Mutations at the interface of a minibinder and a DUF3848 protein

The target is a DUF3848 domain-containing protein from Oscillospiraceae, with the sequence: MSSEAKDILRDRLEQNYKAYMEALQKKTPSELIALASEITAVQQIHEELLNICNEDDIAFLLQFDDPLEIAAGAWEAEITGYDHSEEISHTLWELRDKELYEAELRVDEEPGGMDDVMQQL

The starting design is a minibinder of 68 residues: SAEQLLRKIREILERDDVPGAERIYEEIVDAFDAGDGDRLIEVVEENVPDLRTQALLLAPVRALARQR

Structure prediction before any mutation:
């Protein structure tokens, strides 16, 4: 039973994905840029959903003609709501720290500074 | 971001031609500005009976509720 339901879901997801990608080819470059987060979520769900879904997920998703849009919509909303600013800030700090390691440090109290002050100023 | 989530909500309401879409959107914005996450969900559940459209709207609405 669960194997048959999963096969039905697989077939729907493939049809949904094919139609989605075909529709994207009709969009202007500006429209595609505006859709970047949605496209990403659709691709990630298409790749991962069948690997992670349980029987309750399958039963829920099979209520819809387009389970791909339902699952991808939920995933896109999660990504869109997440505040990445602290992670981005930390990434920039690490990037700059590697740059300071390779280059001379210029700090007002250390003119011409090339000191490896990795703990940031 | 909240702005992107609100934009998505408006797009879904308009695309599916939801009856009272403008009023529903205004109620969502008002609930978000008030920090009333329960009201955000309630507005959609009470006013959008279509299963597909409700599911599509609840995703960004729940994400909004978590942002406050």
């Amino acid at each position: 039973m669960s194997s048959e339901a999963k096969d039905i879901l697989r077939d729907r997801l493939e049809q949904n994905y094919k139609a989605y990608m075909e529709a994207l080819q009709k969009k202007t470059p500006s429209e595609l840029i505006a859709l970047a987060s949605e496209i990403t979520a659709v691709q990630q769900i298409h790749e991962e959903l069948l690997n992670i879904c349980n029987e309750d997920d399958i039963a829920f998703l099979l209520q819809f003609d387009d389970p791909l849009e339902i699952a991808a919509g939920a995933w896109e909303a999660e990504i869109t709501g997440y505040d990445h600013s602290e992670e981005i800030s930390h990434t920039l700090w690490e990037l700059r720290d590697k740059e300071l390691y390779e280059a001379e440090l210029r700090v007002d109290e250390e003119p011409g500074g090339m000191d490896d002050v990795m703990q940031q100023l | 971001s909240a702005e992107q989530l609100l934009r998505k909500i408006r797009e879904i309401l308009e695309r599916d031609d939801v009856p009272g879409a403008e009023r529903i959107y205004e109620e969502i914005v008002d609930a978000f500005d008030a920090g009333d996450g329960d009201r955000l969900i309630e507005v959609v559940e009470e006013n959008v009976p279509d299963l597909r459209t409700q599911a599509l709207l609840l995703a960004p609405v729940r994400a909004l509720a978590r942002q406050r």

The site is largely helical. The binder's fourth helix lies across target Gln63, Phe64, Ile70, Ala74 and Ala77, while its first helix meets target Thr80 and Gly81. Target Glu38, Glu69, Glu76 and Glu78 form salt bridges with basic binder side chains. All structures and binding effects described here are computed, not measured. Each mutant is made from, and compared with, the best design so far, called the incumbent.

The first mutant is K8R/A59H/A63L/R66H. In the starting binder, Lys8 pairs with target Glu38 and Glu76, Ala59 rests on target Ala74, Ala63 on target Ala77, and Arg66 pairs with target Glu78. The predicted verdict is strongly destabilizing for binding. No reliable complex emerges. Enlarging two alanines may crowd the interface, and histidine is a poor substitute for arginine's charge, but the four effects cannot be separated.

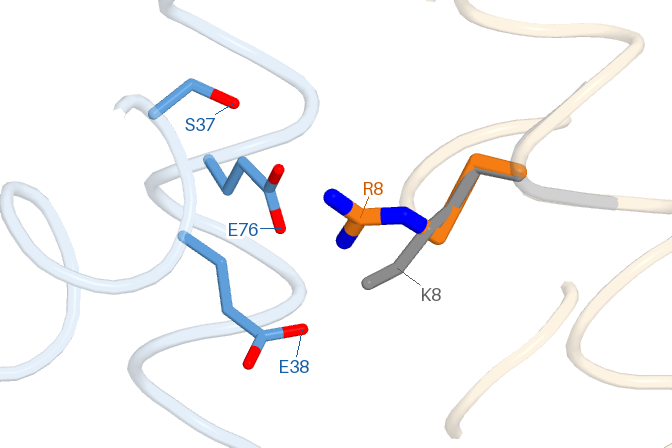
K8R laid onto the earlier pose beside target Glu38 and Glu76, with the old side chain gray, the new one orange and target residues blue. These views use one predicted model apiece and draw its polar contacts as dashes; the text counts only contacts that most of the models share.

In S1N/Q4W/L51R/A59Y, binder Ser1 starts with a backbone hydrogen bond to target Thr80, which Gln4 also touches; Leu51 lies against target Gln63 and Phe64, and Ala59 against target Ala74. Following these mutations, the binder is predicted to bind more weakly. Binder Asn1 bonds to the target Gly81 backbone, Trp4 covers target Glu76, Ala77 and Thr80, Arg51 hydrogen-bonds to target Gln63, and Tyr59 reaches target Ala77 and Glu78. However, binder Lys8 loses target Glu38, Leu5 loses target Thr80, and Ala63 loses target Ala77. The larger side chains may gain their contacts by displacing better ones.

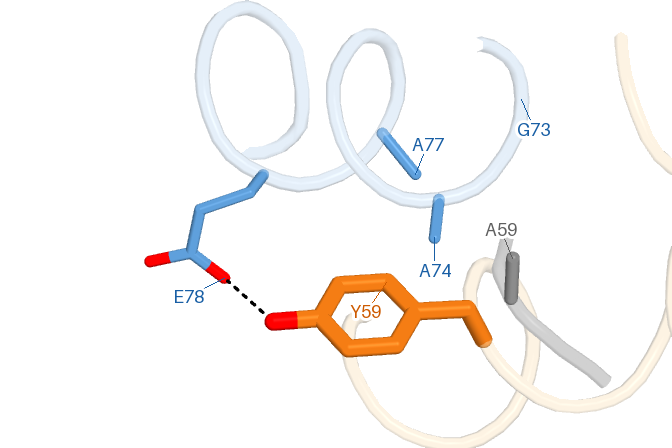
A59Y with target Gly73, Ala74, Ala77 and Glu78.

G37A/V43I/L51Y/P60W alters two third-helix residues with no steady target contact, along with binder Leu51, on target Gln63 and Phe64, and binder Pro60, on target Ala77. Assessed computationally, this mutant outperforms the incumbent and replaces it. Binder Tyr51 keeps the leucine's partners. Binder Trp60 spreads over target Glu76, Ala77 and Thr80 and hydrogen-bonds to the backbone of target Gly73, although binder Gln4 and Ala55 loosen from target Thr80 and Ile70, respectively. Glycine leaves the helix backbone accessible to an indole NH, making the tryptophan a plausible contributor, though it is not tested alone.

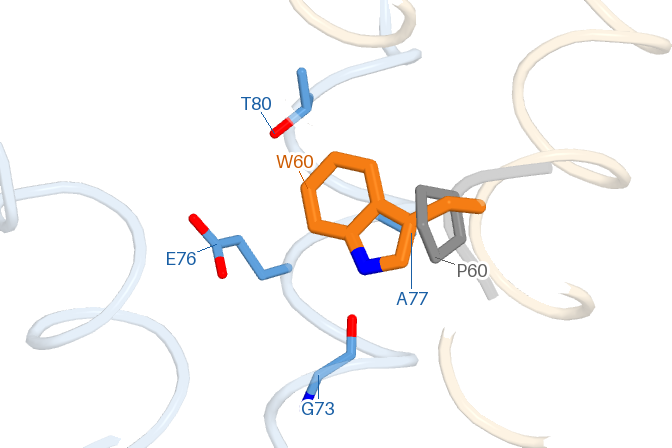
P60W with target Gly73, Glu76, Ala77 and Thr80.

L5A/Q67R replaces binder Leu5, which sits on target Thr80 and Gly81, and binder Gln67, which touches that glycine and hydrogen-bonds to its backbone. Introducing the pair is expected to lower binding. Binder Arg67 keeps the bond and reaches target Asp83, and binder Gln4 returns to target Thr80. Binder Ala5, however, has no steady contact, and Trp60 loses its bond to target Gly73. The leucine may help hold the neighboring interface in place.

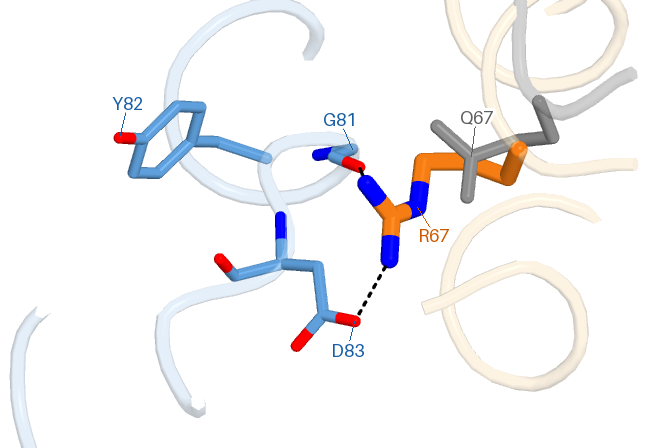
Q67R with target Gly81, Tyr82 and Asp83.

A63S adds a hydroxyl to the binder alanine that rests on target Ala77. With the incumbent as the baseline, predicted affinity falls sharply. The mutant has no dependable placement on the target. Serine is scarcely larger than alanine, so the likelier cost is a polar group shielded from water against a methyl that cannot hydrogen-bond with it.

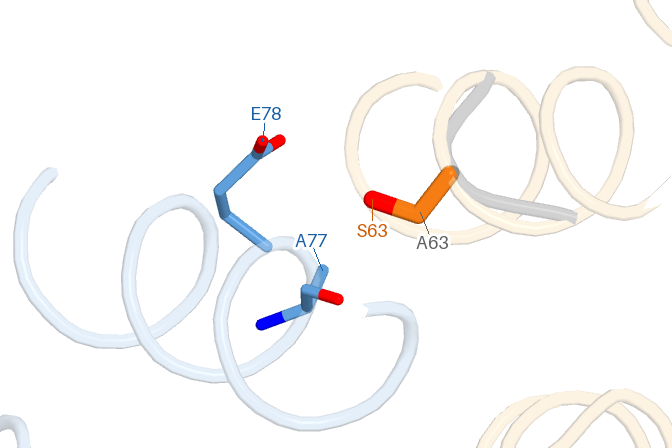
A63S laid onto the earlier pose, with target Ala77 and Glu78.

D17G/A63P changes the same contact with target Ala77, together with binder Asp17, a loop residue with no steady target contact. For this mutant, the predicted strength of binding grows, and it becomes the incumbent. Binder Pro63 still rests on target Ala77, while Lys8 loses target Glu76 and Gln67 packs less against target Gly81. The contacts do not explain the gain. Proline offers a compact nonpolar surface and glycine may ease the loop, but either could be responsible.

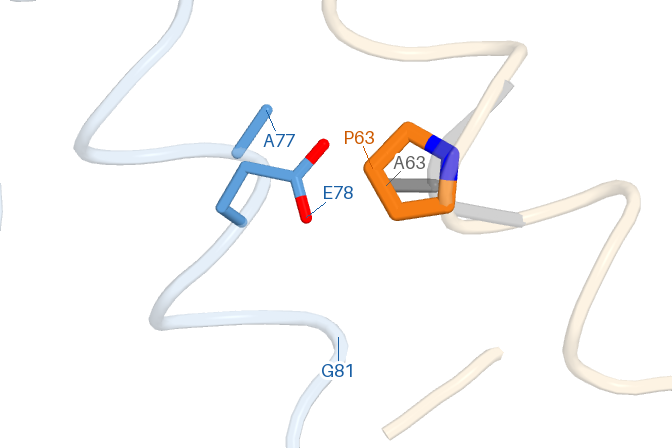
A63P with target Ala77, Glu78 and Gly81.

A59W puts tryptophan in place of the binder alanine facing target Ala74. The change is predicted to be severely destabilizing for binding. No well-defined complex is obtained. Two facing alanines let helices approach closely, probably leaving little room for a ring, which agrees with the earlier mutants containing histidine or tyrosine here.

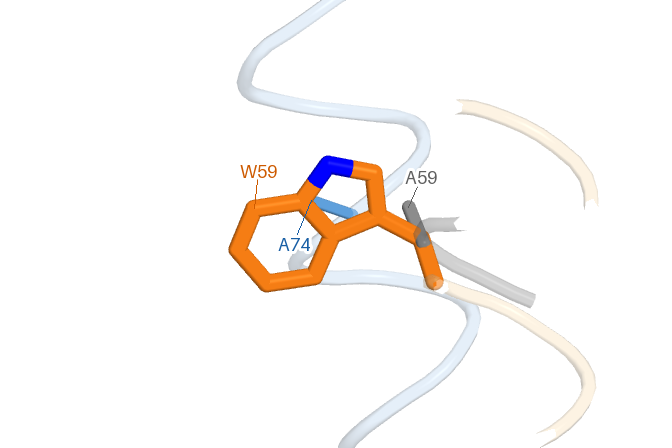
A59W with target Ala74.

L5A/Y51T shortens binder Leu5, on target Thr80 and Gly81, and binder Tyr51, on target Gln63 and Phe64. After these mutations, modelled binding is weaker. Binder Ala5 only grazes target Gly81, Thr51 keeps just target Phe64, and Trp60 loses both target Thr80 and its bond to Gly73. Binder Ser1 gains a backbone bond to target Tyr82, Lys8 recovers target Glu76, and Pro63 reaches target Gly81, but these apparently do not offset the lost packing. Both mutants containing L5A disturb the tryptophan.

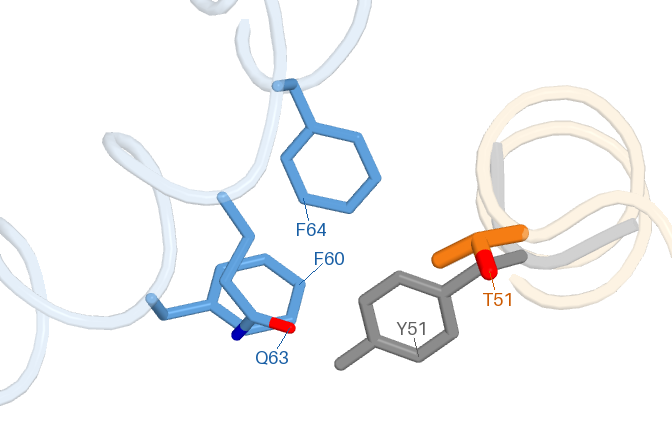
Y51T with target Phe60, Gln63 and Phe64.

Y51P/L56I/W60L/P63L runs along the binder's fourth helix, where Tyr51 meets target Gln63 and Phe64, Leu56 meets target Glu69 and Ile70, Trp60 spans target Gly73 to Thr80, and Pro63 meets target Ala77. In the prediction, the mutant underperforms the incumbent by a wide margin. Its position on the target is unresolved. Losing two aromatic surfaces and the indole hydrogen bond could account for this, as could added bulk at binder position 63.

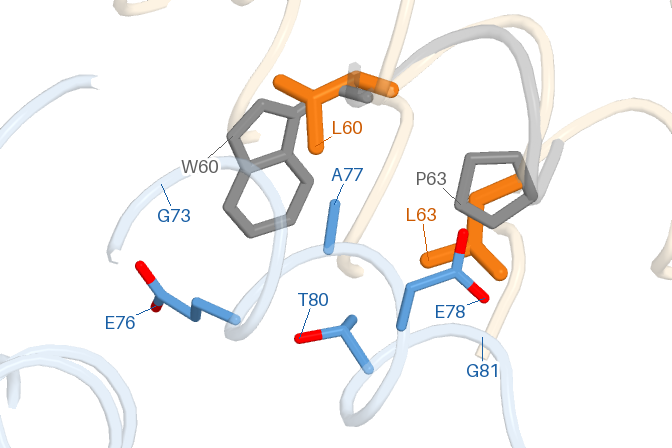
W60L and P63L laid onto the earlier pose, with target Gly73, Glu76, Ala77, Glu78, Thr80 and Gly81.

P63S exchanges the binder proline on target Ala77 for serine. Introducing it is expected to lower binding greatly. Again no reliable complex forms. Serine gives the same result whether it replaces alanine or proline, supporting the inference that this contact needs to be nonpolar.

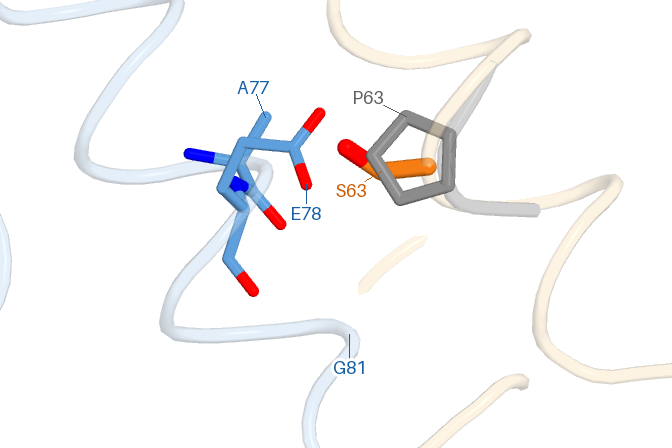
P63S laid onto the earlier pose, with target Ala77, Glu78 and Gly81.

Q4G removes the side chain of binder Gln4, which now only brushes target Thr80. Relative to the incumbent, predicted affinity stays near baseline, and the mutation is not carried forward. Binder Gly4 remains marginally in contact, and Lys8 regains target Glu76. The glutamine side chain seems to contribute little.

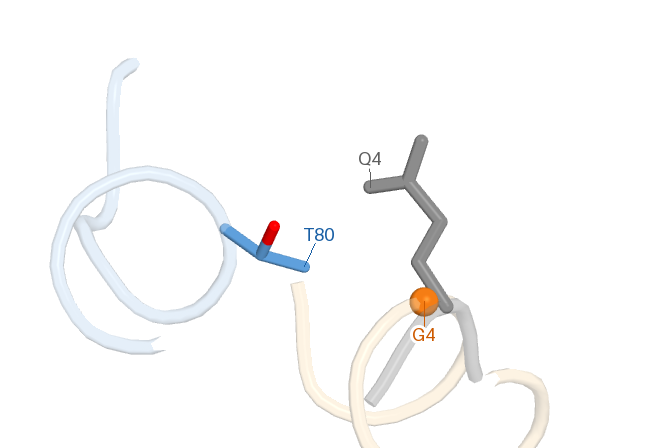
Q4G with target Thr80.

I41R places a charge in the binder's third helix, where Ile41 has no steady target contact. The computed strength of binding grows, making this mutant the incumbent. Binder Arg41 makes no steady contact either, but Lys8 recovers its salt bridge with target Glu76 and Arg15 forms one with target Glu69. The effect appears indirect, perhaps a shift in helix packing or a more favorable charge opposite an acidic site. The Lys8 bridge alone is an unlikely explanation, since Q4G also restores it.

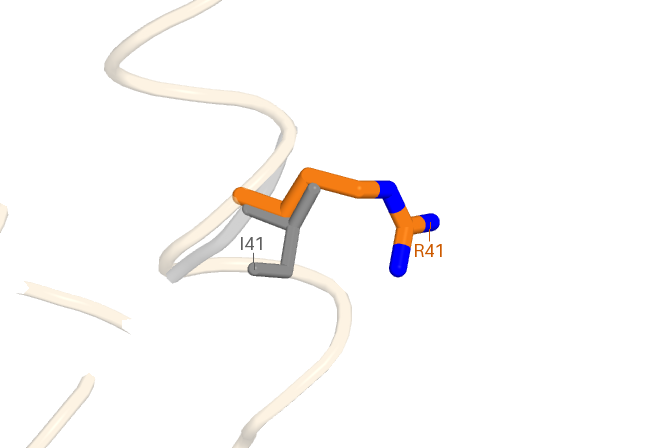
I41R, with no target residue close enough to be drawn.

L5N substitutes a polar side chain of similar size for the binder leucine on target Thr80 and Gly81. The predicted effect on binding is strongly destabilizing. Binder Asn5 hydrogen-bonds to target Thr80, but Trp60 loses that threonine and its bond to target Gly73. As with alanine at this position, the result suggests that the leucine's nonpolar bulk both covers the target and supports the tryptophan.

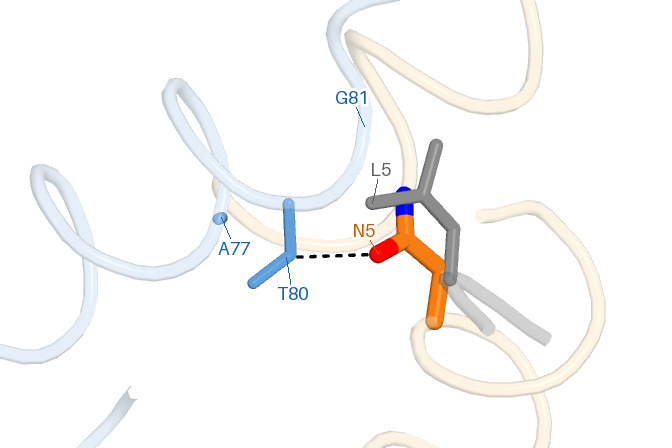
L5N with target Ala77, Thr80 and Gly81.

Q4Y/K8L/L56Y/R62K changes binder Lys8, paired with target Glu38 and Glu76, and Leu56, against target Glu69 and Ile70, plus binder Gln4 and Arg62, which skim target Thr80 and Glu78, respectively. With these mutations, the binder is predicted to bind much more weakly. No trustworthy arrangement is found. Leucine cannot replace the lysine's salt bridges, and either tyrosine may crowd the interface, though no single cause is established.

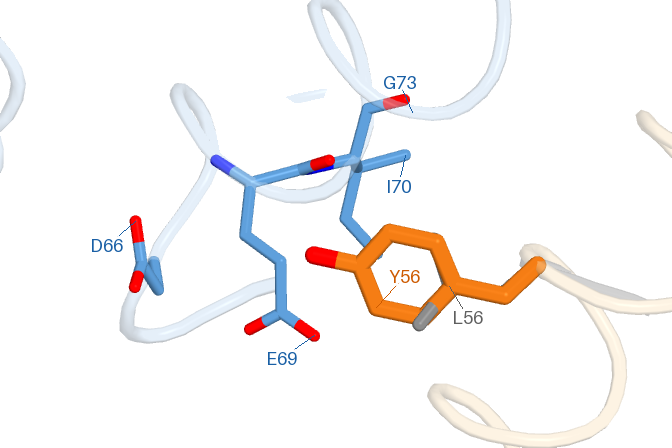
L56Y laid onto the earlier pose, with target Asp66, Glu69, Ile70 and Gly73.

Q4Y/A55N combines tyrosine at binder Gln4, on the fringe of target Thr80, with asparagine at binder Ala55, on target Phe64. Assessed in the model, the mutant falls far short of the incumbent. The complex is again poorly defined. An amide may suit the phenyl ring less well than a methyl does, but the tyrosine could equally be responsible.

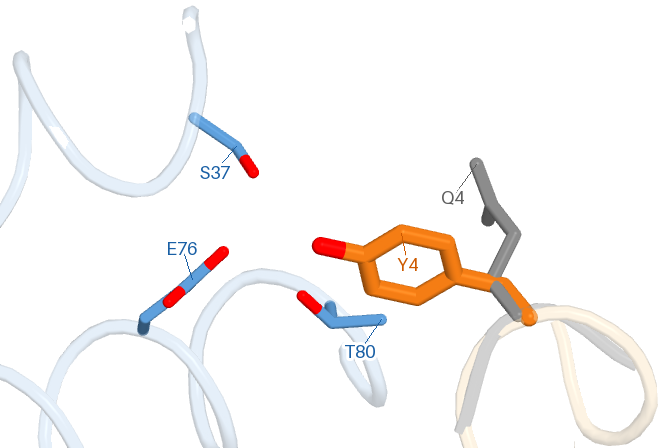
Q4Y laid onto the earlier pose, with target Ser37, Glu76 and Thr80.

Y51W/Q67E alters binder Tyr51, which lies on target Gln63 and Phe64 and now hydrogen-bonds to the former, and binder Gln67, bonded to the target Gly81 backbone. Introducing both is expected to reduce binding substantially. No credible binding mode remains. Tryptophan changes the ring's shape and removes its hydroxyl, while glutamate cannot donate a hydrogen bond to a backbone carbonyl and brings negative charge to an acidic surface. Either may matter.

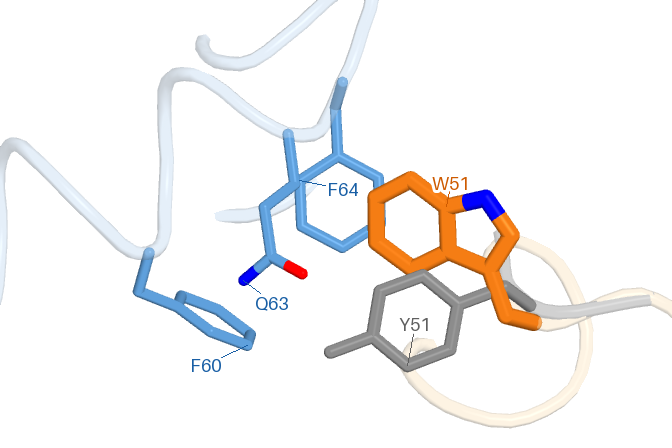
Y51W laid onto the earlier pose, with target Phe60, Gln63 and Phe64.

R15F/R52L/W60Y/R66M replaces binder Arg15 and Arg52, both paired with target Glu69, and binder Arg66, paired with target Glu78. Arg52 also touches target Phe64, and the remaining residue, binder Trp60, spans target Gly73 to Thr80. Against the incumbent, predicted affinity drops steeply. The mutant cannot be placed with confidence. Nonpolar replacements for the arginines would leave both glutamates without partners, and tyrosine may not reproduce the indole's fit.

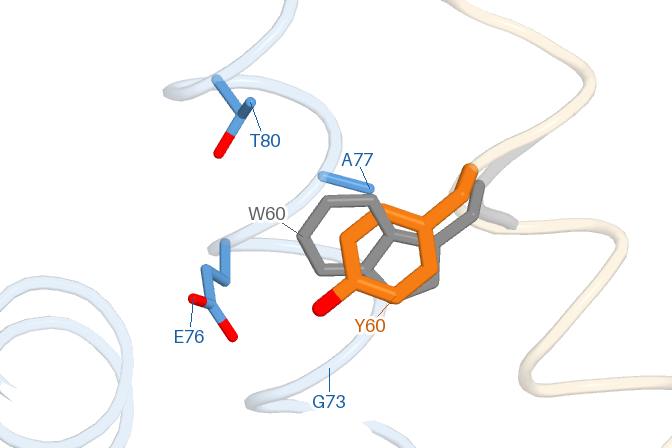
W60Y laid onto the earlier pose, with target Gly73, Glu76, Ala77 and Thr80.

Q4L puts leucine at binder Gln4, still only lightly touching target Thr80. For this mutant, the predicted strength of binding shrinks markedly. Binder Leu4 does pack against the threonine, while binder Arg52 loses target Phe64. These changes hardly explain so large a decline, although a bulky hydrophobic residue here may shift the binder, consistent with the tryptophan and tyrosine mutants and the tolerance of glycine.

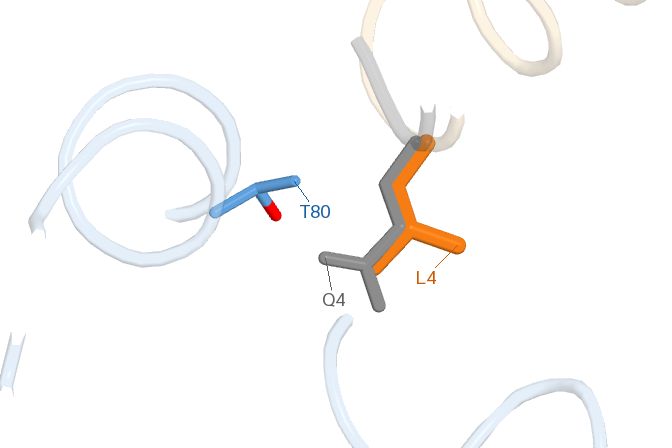
Q4L with target Thr80.

The best design overall carries D17G/G37A/I41R/V43I/L51Y/P60W/A63P. It is predicted to bind far better than the starting design, with a confidently modelled interface.

Its sequence is: SAEQLLRKIREILERDGVPGAERIYEEIVDAFDAGDADRLREIVEENVPDYRTQALLLAWVRPLARQR

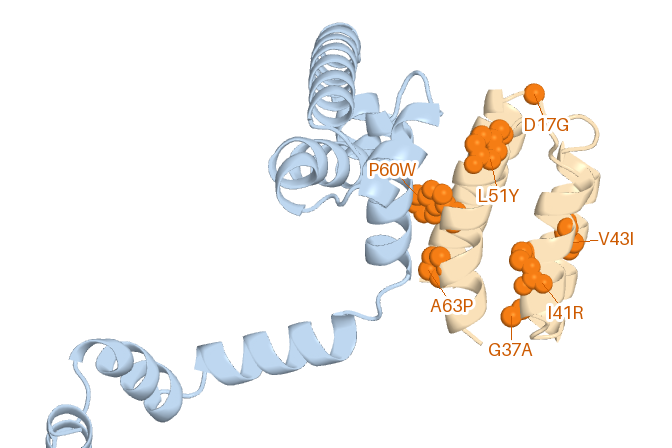
The final complex, with the target pale blue, the binder pale orange and side chains that differ from the start as orange spheres.

The predictions favor a binder that fits closely along the target helix from Glu69 to Gly81. The preferred arrangement has tryptophan at binder position 60, bonded to the target Gly73 backbone, and leucine at binder position 5, covering target Thr80 and Gly81. Binder positions 59 and 63, opposite target Ala74 and Ala77, favor small nonpolar residues: alanine at the first, and alanine or proline at the second. Binder Tyr51, Ala55 and Leu56 cover the region around target Phe64 and Ile70, and binder Ser1 and Gln67 bond to the backbone of target Thr80 and Gly81, though these five are varied only in combination.

Around this core, the models favor positive charge, with binder Lys8 facing target Glu38 and Glu76, Arg15 and Arg52 facing target Glu69, and Arg66 facing target Glu78. Arginine at binder position 41 helps without steady contact. The clearest substitutions to avoid in the binder are asparagine at position 5, serine at 63, tryptophan at 59 and leucine at 4. More tentatively, the predictions argue against removing the basic residues or shrinking the side chains at binder positions 5, 51 and 60.